Client: The target is tRNA pseudouridine synthase A from a Bacillota bacterium, possibly just one domain of it: MLQGRQGKNPDEGAQGHGQRLADPGWLCRNNGGVGMAGNLIGNTALILEYDGAAYAGWQYQINADTVQQQVERACQRLFGVAVSVRGASRTDAGVHARGQVAAIVLPRPFPQEKLPSALNWHLPQDIRVKTTFSVPGNFNPVTWAAGKIYNYYIFQRRQALAIGDKYCWHIPRELDMAAMNSASRFCLGTHDFASFQAAGSSVVDTQRTLRHFFCRRRGNLIIITCIGDGFLYNMVRILVGTLVEVGLGKLPPDMMQSIVSACHRPAAGPTAPARGLFLERVLYRPSLDSYRLL
The starting binder, a minibinder of 79 residues, is: MFSWLDKILGIDPDIAEKIINFLDENGIPAHEVQDLFEDDEDSEELKALISEIADYLEENYGLSLSEDEVRDQLKAMFV

Predicted starting complex, target first:
Amino acid sequence: MLQGRQGKNPDEGAQGHGQRLADPGWLCRNNGGVGMAGNLIGNTALILEYDGAAYAGWQYQINADTVQQQVERACQRLFGVAVSVRGASRTDAGVHARGQVAAIVLPRPFPQEKLPSALNWHLPQDIRVKTTFSVPGNFNPVTWAAGKIYNYYIFQRRQALAIGDKYCWHIPRELDMAAMNSASRFCLGTHDFASFQAAGSSVVDTQRTLRHFFCRRRGNLIIITCIGDGFLYNMVRILVGTLVEVGLGKLPPDMMQSIVSACHRPAAGPTAPARGLFLERVLYRPSLDSYRLL
Amino acid sequence: MFSWLDKILGIDPDIAEKIINFLDENGIPAHEVQDLFEDDEDSEELKALISEIADYLEENYGLSLSEDEVRDQLKAMFV
């Protein structure tokens, strides 16, 4: 019984609109888990890996080739009907993923253990379904997410790379790791992150929570890890670009505090190249591996 | 080219996610873990953290990692 309150009820109460159960947004263009049953958002979670180099990002765009479009096409080819695909994170053009999560509503019963291979048959080689989970029909990959893990890869040595340059930012000069880690501490917690939002976003609420932001090094490879509840347009890449300015000695580490407080994009450093950024994992509680027996 | 397994060197991604969940539930930032290793790898504070994580993994997921295995995972993830 769903009469709720109302917010009382889906009768259009004033509040609760931002919640999603009764939101008619399931009727908007190919977004979410609308299927034969109406209010479904998704009953199947796909774990996706993709090389983003050839794509204009995750999100559907008219006259662009995007990862979402390719997954929707593969579903159309497999099932013979249109299937909406909703992703947990909108990765930028050229950004990669090892653990994007997408939700679909299966239009008919399908053997869950065969679903990854069946979808992969219809996907370009640079997009793979790694596994799937049978999830509750109201699973929302965006609103149920407890956080997202991004890694950014820098390869630091004087000489450019002949192999692997597509997946890291080559920096020929030494980076001060201690300064970068000192600076990253100022970004932790809940802030208005408007300094790290690129132009062109329609997002009004720029408050986000960054739970972890740190750097470590393995030989020439520098790994910058960023974990938070959600990210603004280009946010991780601007955070990384700003840390690199600190690592190069162009900004003192404690300047990061002023940059965050400025709430002003020109205060931050340049946007790091997309090719170094990977969406590693979307976090859920309970974790999706609790549904591992698909 | 770079798999996240290759770059993490022996990190199980499912274990790493569970360790991150432990840190988040207890309000422990990654920098605190880095600082504990930098200050004194034999400190009682670091040993206690490792023991708590080992217990958490066993109690919540049935994963029986030794304290040395947890220590190695933490170093690979944060150091």
């Amino acid at each position: 019984m769903l009469q709720g309150r109302q917010g009382k009820n889906p009768d259009e109460g004033a509040q609760g609109h931002g919640q999603r159960l009764a939101d008619p947004g399931w009727l908007c263009r190919n977004n979410g888990g609308v299927g034969m049953a109406g209010n479904l958002i998704g009953n199947t979670a796909l774990i996706l890996e993709y090389d983003g180099a050839a794509y204009a990002g995750w999100q559907y765009q008219i006259n662009a080739d995007t990862v979402q479009q390719q997954v929707e096409r593969a579903c159309q080819r497999l099932f013979g009907v249109a299937v909406s695909v909703r992703g947990a994170s909108r990765t930028d053009a050229g950004v990669h993923a090892r653990g994007q999560v997408a939700a679909i509503v299966l239009p008919r019963p399908f053997p869950q253990e065969k679903l990854p291979s069946a979808l992969n048959w219809h996907l370009p080689q640079d997009i793979r379904v790694k596994t799937t989970f049978s999830v509750p029909g109201n699973f929302n990959p965006v609103t149920w997410a407890a956080g997202k893990i991004y890694n950014y890869y820098i390869f630091q040595r004087r000489q450019a790379l002949a192999i692997g340059d597509k997946y890291c930012w080559h920096i020929p000069r030494e980076l001060d790791m201690a300064a970068m880690n000192s600076a990253s501490r100022f970004c932790l917690g809940t802030h208005d992150f408007a300094s790290f939002q690129a132009a062109g976003s329609s997002v009004v609420d720029t408050q986000r929570t960054l739970r972890h932001f740190f750097c470590r090094r393995r030989g020439n490879l520098i790994i910058i890890t960023c974990i938070g509840d959600g990210f603004l347009y280009n946010m991780v890449r601007i955070l990384v670009g700003t840390l690199v300015e600190v690592g190069l000695g162009k900004l003192p580490p404690d300047m990061m505090q002023s940059i965050v407080s400025a709430c002003h994009r020109p205060a931050a450093g340049p946007t790091a190249p997309a090719r170094g950024l990977f969406l590693e994992r979307v976090l859920y509680r309970p974790s999706l591996d609790s549904y591992r027996l698909l | 080219m770079f798999s996240w397994l290759d770059k993490i060197l022996g990190i199980d991604p499912d274990i790493a996610e569970k360790i991150i969940n432990f840190l988040d539930e207890n309000g422990i930032p990654a920098h605190e873990v880095q600082d504990l290793f930098e200050d004194d790898e034999d400190s009682e504070e670091l040993k206690a953290l490792i023991s708590e994580i080992a217990d958490y993994l066993e109690e919540n997921y049935g994963l029986s990692l030794s304290e040395d295995e947890v220590r190695d995972q933490l170093k690979a993830m944060f150091v």
All structures and binding changes discussed here are computed by a model from predicted interfaces, not measured. The first design pairs two substitutions near the binder's N-terminus: serine 3 to aspartate, in the opening loop, and tryptophan 4 to phenylalanine, at the start of helix 1. Do they leave predicted binding intact?

Consultant: No, they impair it severely, and the starting design remains the incumbent. Before the change, Ser3 only grazes the target's Arg98, and Trp4 has no steady target contact. Afterwards the model cannot settle on a reliable pose, so the contacts don't explain the drop, and neither substitution can be singled out.

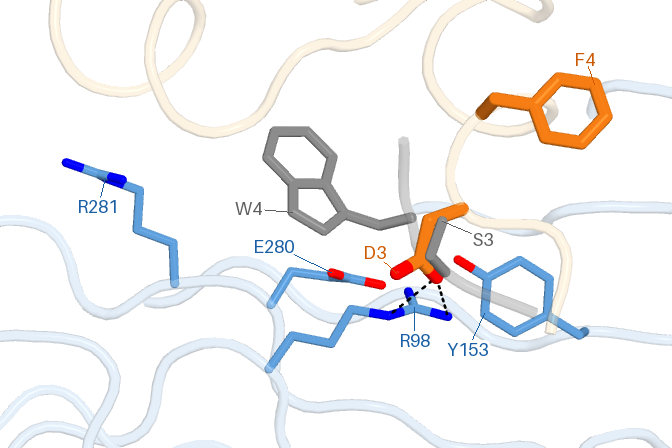
Serine 3 to aspartate and tryptophan 4 to phenylalanine, with the old side chains in gray, the new in orange and target residues Arg98, Tyr153, Glu280 and Arg281 in blue. In every panel, a dashed line is a polar contact in that particular model; only those that persist from model to model count as bonds in the text.

Client: Next, serine 3 to glycine, lysine 7 to histidine in helix 1, and isoleucine 28 to methionine in the loop before helix 3. Does this strengthen predicted binding to the target?

Consultant: No, it stays about the same, and the incumbent is kept. Gly3 still makes only light contact, now spread over the target's Arg98, Asn151, Tyr153 and Glu280. Residue 7 has no steady partner before or after, and residue 28 merely brushes the target's His212 either way. Probably little changes because none of the three carries much of the interface.

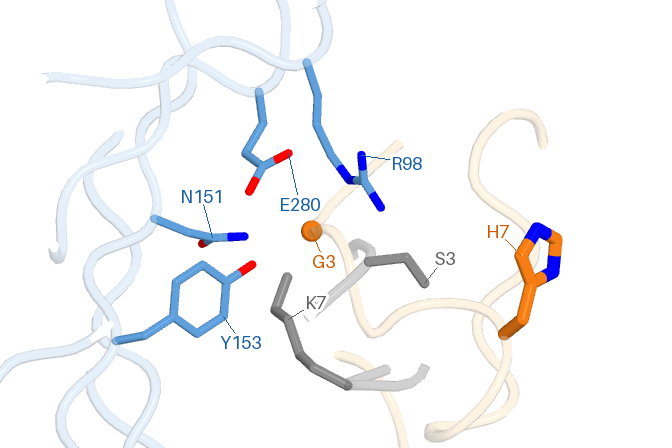
Serine 3 to glycine and lysine 7 to histidine, with the old binder laid onto the new pose, near target residues Arg98, Asn151, Tyr153 and Glu280.

Client: Three substitutions in helix 2: aspartate 14 to serine, glutamate 17 to tyrosine and asparagine 21 to glycine. Is predicted binding stronger or weaker?

Consultant: Neither; it is about equal, so the incumbent stays. Asp14 and Glu17 both form salt bridges with the target's Arg281, though Asp14 also sits near the like-charged Asp289. Ser14 loses its contact, while Tyr17 swaps the salt bridge for packing against Ile149 and Arg281. Asn21 has only a faint touch on Arg285 to lose. Tyrosine's aromatic surface may offset some of the lost charge pairing, but the trio was tested only together.

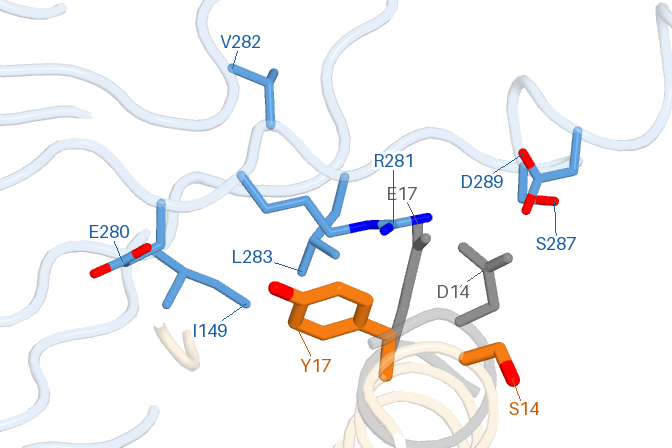
Glutamate 17 to tyrosine and aspartate 14 to serine, near target residues Ile149, Glu280, Arg281, Val282, Leu283, Ser287 and Asp289.

Client: In helix 3, glutamine 34 and aspartate 35 both become tyrosine. Does that leave predicted binding intact?

Consultant: No, it is plainly weaker, and the incumbent stands. Gln34 rests against the target's Phe214 and hydrogen-bonds to the backbone of Cys215; Tyr34 keeps neither contact. Asp35's salt bridge with Arg185 becomes a hydrogen bond from Tyr35. The neighbouring His31 also loses several contacts. Exchanging a negative charge for a neutral side chain beside an arginine likely costs something, but the two positions can't be separated here.

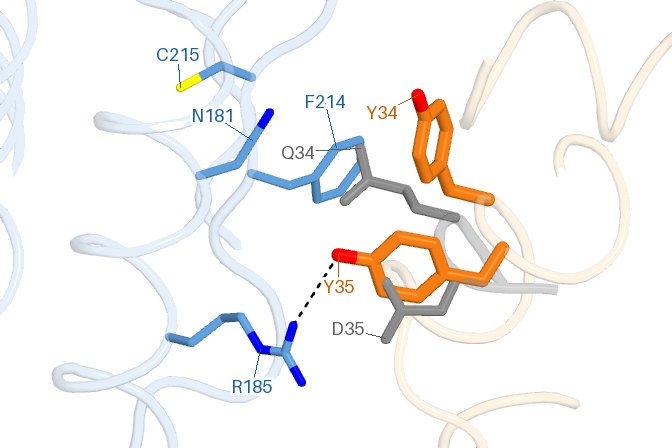
Glutamine 34 to tyrosine and aspartate 35 to tyrosine, near target residues Asn181, Arg185, Phe214 and Cys215.

Client: Leucine 9 in helix 1 and glutamate 17 in helix 2 are both cut back to alanine. Does this strengthen predicted binding?

Consultant: No, it gets far weaker, and the incumbent is unchanged. Leu9 covers part of the target's Arg218, while Glu17 lies against Arg281 and Leu283 and pairs with Arg281's charge. With both shortened, the model finds no dependable pose. Lost side-chain bulk is a plausible cause, though the shares of the two are unknown.

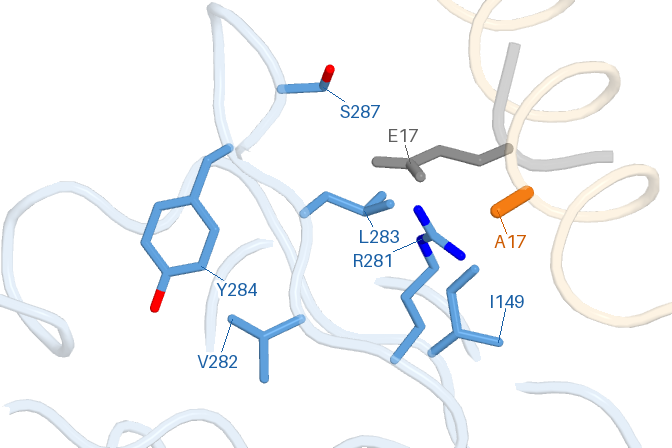
Glutamate 17 to alanine, near target residues Ile149, Arg281, Val282, Leu283, Tyr284 and Ser287.

Client: Asparagine 21 in helix 2 becomes phenylalanine, and proline 29, in the loop before helix 3, becomes aspartate. Is predicted binding stronger or weaker?

Consultant: Stronger, and this design becomes the incumbent, carrying Phe21 and Asp29 forward. Asn21 hardly meets the target's Arg285, whereas Phe21 packs against Leu283 and Arg285, and its backbone hydrogen-bonds to Arg285. Asp29 settles against Leu188, where Pro29 made only slight contact. Phenylalanine's larger nonpolar surface probably helps, but the pair was not tested separately.

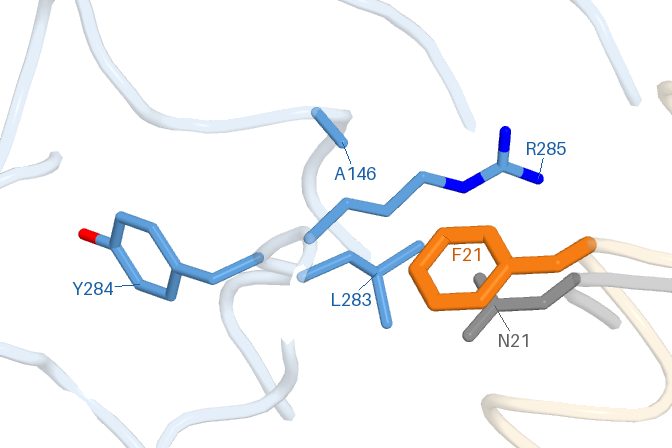
Asparagine 21 to phenylalanine, near target residues Ala146, Leu283, Tyr284 and Arg285.

Client: On that new incumbent, leucine 5 in helix 1 goes to methionine and isoleucine 20 in helix 2 goes to leucine. Is predicted binding left intact?

Consultant: Yes, essentially untouched, so the incumbent is retained. Met5 keeps Leu5's contact with the target's Tyr153 and adds Arg98. Leu20 keeps Ile20's contact with Ile227 but gives up Ile149. Both swaps exchange one nonpolar side chain for another of similar size, which likely explains the small effect.

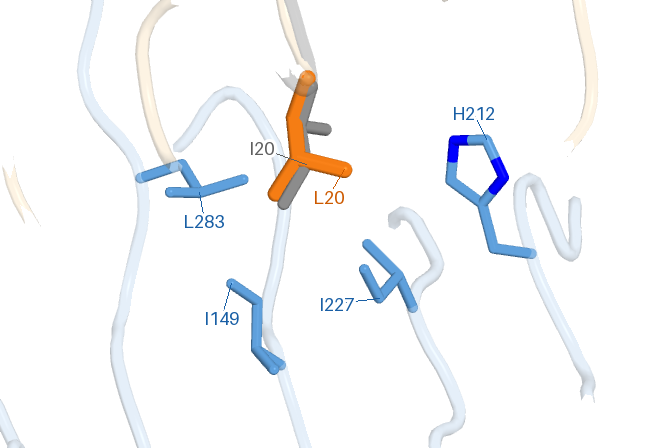
Isoleucine 20 to leucine, near target residues Ile149, His212, Ile227 and Leu283.

Client: Phenylalanine 21 to aspartate in helix 2, with histidine 31 to asparagine in helix 3. Does this strengthen predicted binding?

Consultant: No, it becomes much weaker, and the incumbent holds. Asp21 gains a salt bridge with the target's Arg285 but loses the packing on Leu283. His31 sits among Asn181, Ser184, Arg185 and Phe214, with several hydrogen bonds; Asn31 keeps only contact with Arg185. The smaller, non-aromatic side chain probably fills that site poorly, though Asp21 may share the blame.

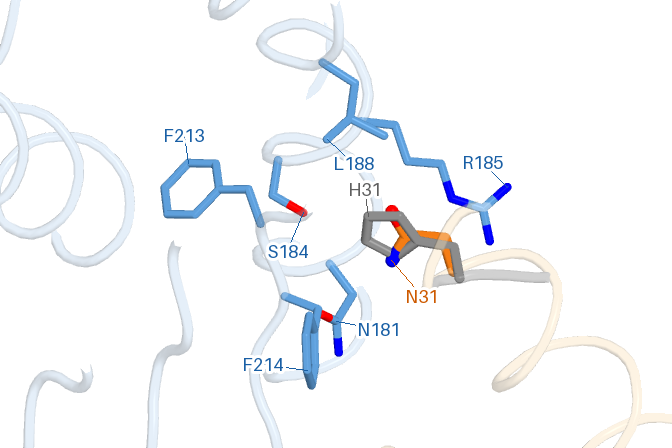
Histidine 31 to asparagine, near target residues Asn181, Ser184, Arg185, Leu188, Phe213 and Phe214.

Client: Methionine 1 to alanine at the N-terminus, leucine 23 to phenylalanine in helix 2, and alanine 30 to isoleucine in helix 3. Is predicted binding stronger or weaker?

Consultant: Weaker, and the incumbent remains. Residue 1 makes only marginal contact either way. Leu23 packs against the target's His212, but Phe23 scarcely reaches it. Ile30 covers His212 and Phe214, yet Ala30's backbone hydrogen bond to His212 is gone. Added bulk may be disturbing a close fit, but the design doesn't show at which position.

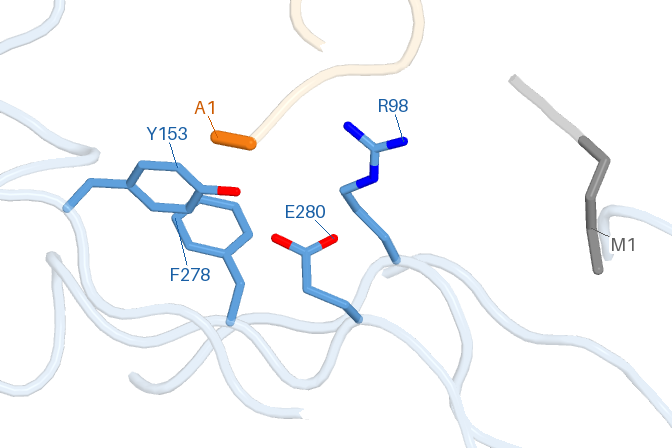
Methionine 1 to alanine, with the old binder laid onto the new pose, near target residues Arg98, Tyr153, Phe278 and Glu280.

Client: Methionine 1 to tyrosine, plus isoleucine 20 to arginine and glutamate 25 to phenylalanine in helix 2. Does predicted binding survive intact?

Consultant: No, it is badly impaired, and the incumbent stays. Tyr1 does gain packing on the target's Ile47 and Arg281. Against that, Arg20 keeps only weak contact with Ile149 and Ile227, and Phe25 loses Glu25's salt bridge with Arg285. A charged side chain facing two isoleucines is a likely problem, as is a missing acid beside an arginine, but the effects are entangled.

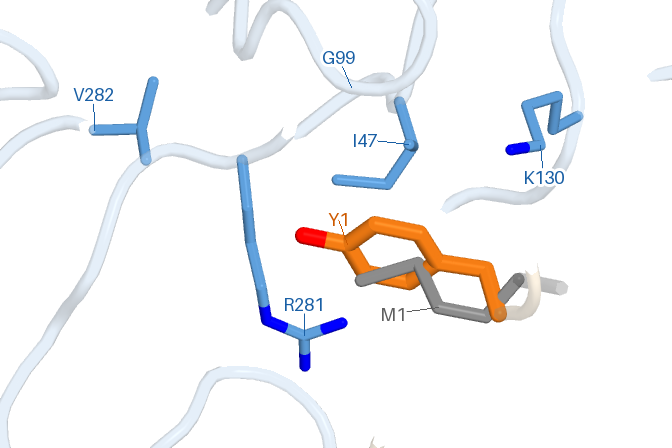
Methionine 1 to tyrosine, near target residues Ile47, Gly99, Lys130, Arg281 and Val282.

Client: Leucine 9 to glycine in helix 1, with phenylalanine 21 to glutamate and glutamate 25 to tyrosine in helix 2. Does this strengthen predicted binding?

Consultant: No, it falls sharply, with no trustworthy pose, so the incumbent is kept. The design gives up Leu9's packing on the target's Arg218 and Ile223, Phe21's on Leu283 and Arg285, and Glu25's salt bridge with Arg285. Losing nonpolar surface at 9 and 21 probably hurts, but no single substitution can be blamed.

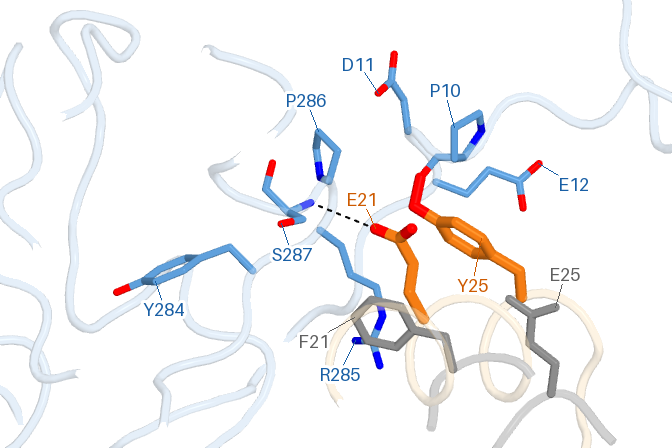
Phenylalanine 21 to glutamate and glutamate 25 to tyrosine, near target residues Pro10, Asp11, Glu12, Tyr284, Arg285, Pro286 and Ser287.

Client: Leucine 5 to isoleucine in helix 1, with histidine 31 to glutamine and glutamine 34 to aspartate in helix 3. Is predicted binding stronger or weaker?

Consultant: Much weaker; the incumbent is unchanged. Ile5 still packs against the target's Tyr153. Gln31 keeps hydrogen bonds to Asn181, Ser184 and Arg185, but loses His31's contacts with Phe213 and Phe214. Asp34 loses Gln34's contacts with Phe214 and Cys215. The missing aromatic ring at 31 may matter, since polar contacts partly survive there, but position 34 changed as well.

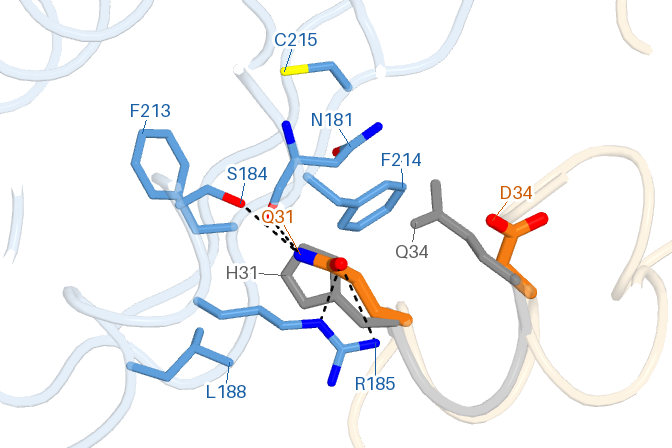
Histidine 31 to glutamine and glutamine 34 to aspartate, near target residues Asn181, Ser184, Arg185, Leu188, Phe213, Phe214 and Cys215.

Client: Aspartate 14 to phenylalanine in helix 2, phenylalanine 78 to tyrosine in helix 5, and valine 79 to phenylalanine at the C-terminus. Is predicted binding left intact?

Consultant: No, it is weakened, and the incumbent stands. Phe14 packs on the target's Arg281 and Asp289 but cannot replace Asp14's salt bridge with Arg281. Tyr78 still packs on Phe214, and residue 79 keeps its backbone hydrogen bond to Arg218. Elsewhere, Leu23 and Ala30 lose contacts with His212. The lost charge pairing may contribute, but it isn't isolated.

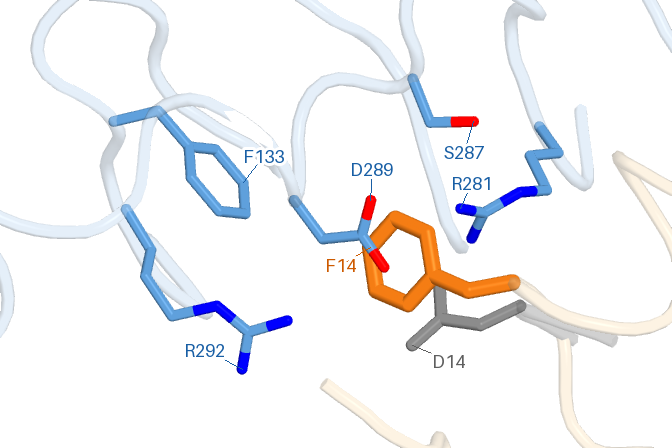
Aspartate 14 to phenylalanine, near target residues Phe133, Arg281, Ser287, Asp289 and Arg292.

Client: Proline 13 to lysine in helix 2, alanine 30 to methionine in helix 3, and methionine 77 to tryptophan in helix 5. Does this strengthen predicted binding?

Consultant: No, binding gets weaker, and the incumbent remains. Lys13 gains a salt bridge with the target's Glu280, Trp77 gains packing on Ile149, and Met30 touches both His212 and Phe214. Yet Ala30's backbone hydrogen bond to His212 disappears, as does Ala76's to Arg216. The larger side chain at 30 may be crowding the site, though the new contacts alone would not foretell this result.

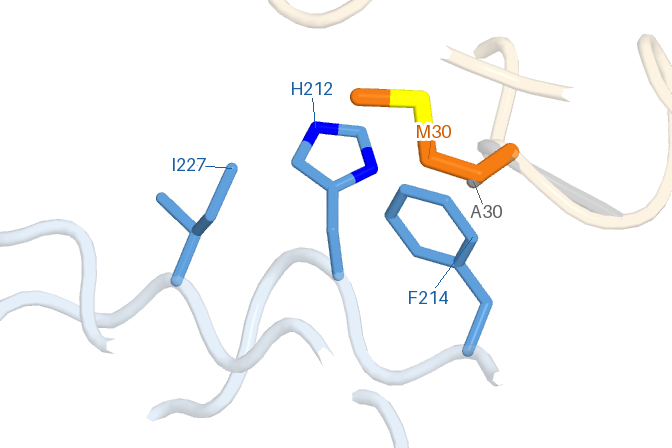
Alanine 30 to methionine, near target residues His212, Phe214 and Ile227.

Client: Serine 3 to aspartate in the opening loop, glutamate 25 to aspartate in helix 2, and serine 66 to threonine in a loop. Is predicted binding stronger or weaker?

Consultant: Stronger, and this design becomes the incumbent with all three substitutions. Asp3 forms salt bridges with the target's Arg98 and Lys130, despite sitting near the like-charged Glu49. Asp25 keeps the salt bridge with Arg285, and residue 66 has no steady target contact before or after. The new charge pairing at 3 is the likeliest help, but the three came together.

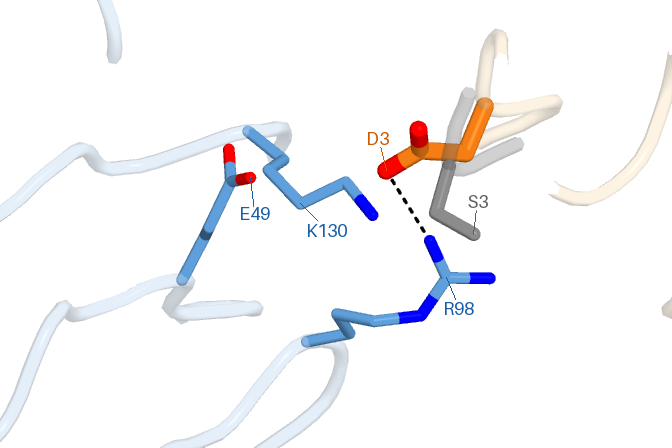
Serine 3 to aspartate, near target residues Glu49, Arg98 and Lys130.

Client: So which design finishes best?

Consultant: That last one, predicted to bind far better than the start. It differs by Asp3, Phe21, Asp25, Asp29 and Thr66, and its sequence is: MFDWLDKILGIDPDIAEKIIFFLDDNGIDAHEVQDLFEDDEDSEELKALISEIADYLEENYGLSLTEDEVRDQLKAMFV

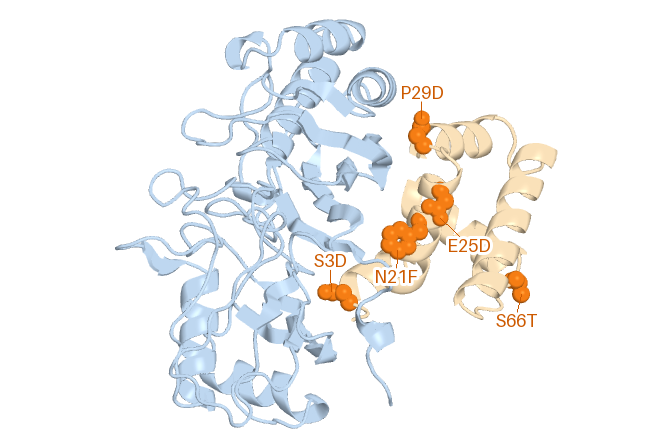
The whole final complex, with the target in pale blue, the binder in pale orange and the side chains that differ from the start as orange spheres.

Client: What does this target want from a binder?

Consultant: The predictions favor acids facing its basic residues: Asp3 toward Arg98 and Lys130, Asp24 toward Arg211, Asp25 toward Arg285 and Asp35 toward Arg185. Asp3 also appears in the failed first design, so its value may depend on its companions; Phe4 is a suspect there, not a proven culprit. Asp14 and Glu17 pair with Arg281, but losing both charges proves tolerable in one combination.

Between the charges, the predictions favor nonpolar side chains: Leu9 by Ile223, Ile20 or Leu20 by Ile227, and Phe21 over Leu283 and Arg285. Leu5 also tolerates methionine. In helix 3, they favor keeping His31 and Gln34 and a small Ala30, while residues 76, 77 and 79 contribute backbone hydrogen bonds to Arg216 and Arg218.

What to avoid, always with the caveat that these changes were tested in combinations: trimming Leu9, putting an acid at 21, a charge at 20 or an aromatic at 25, replacing His31 or Gln34, and enlarging Ala30. A new contact is not enough if it costs an established one.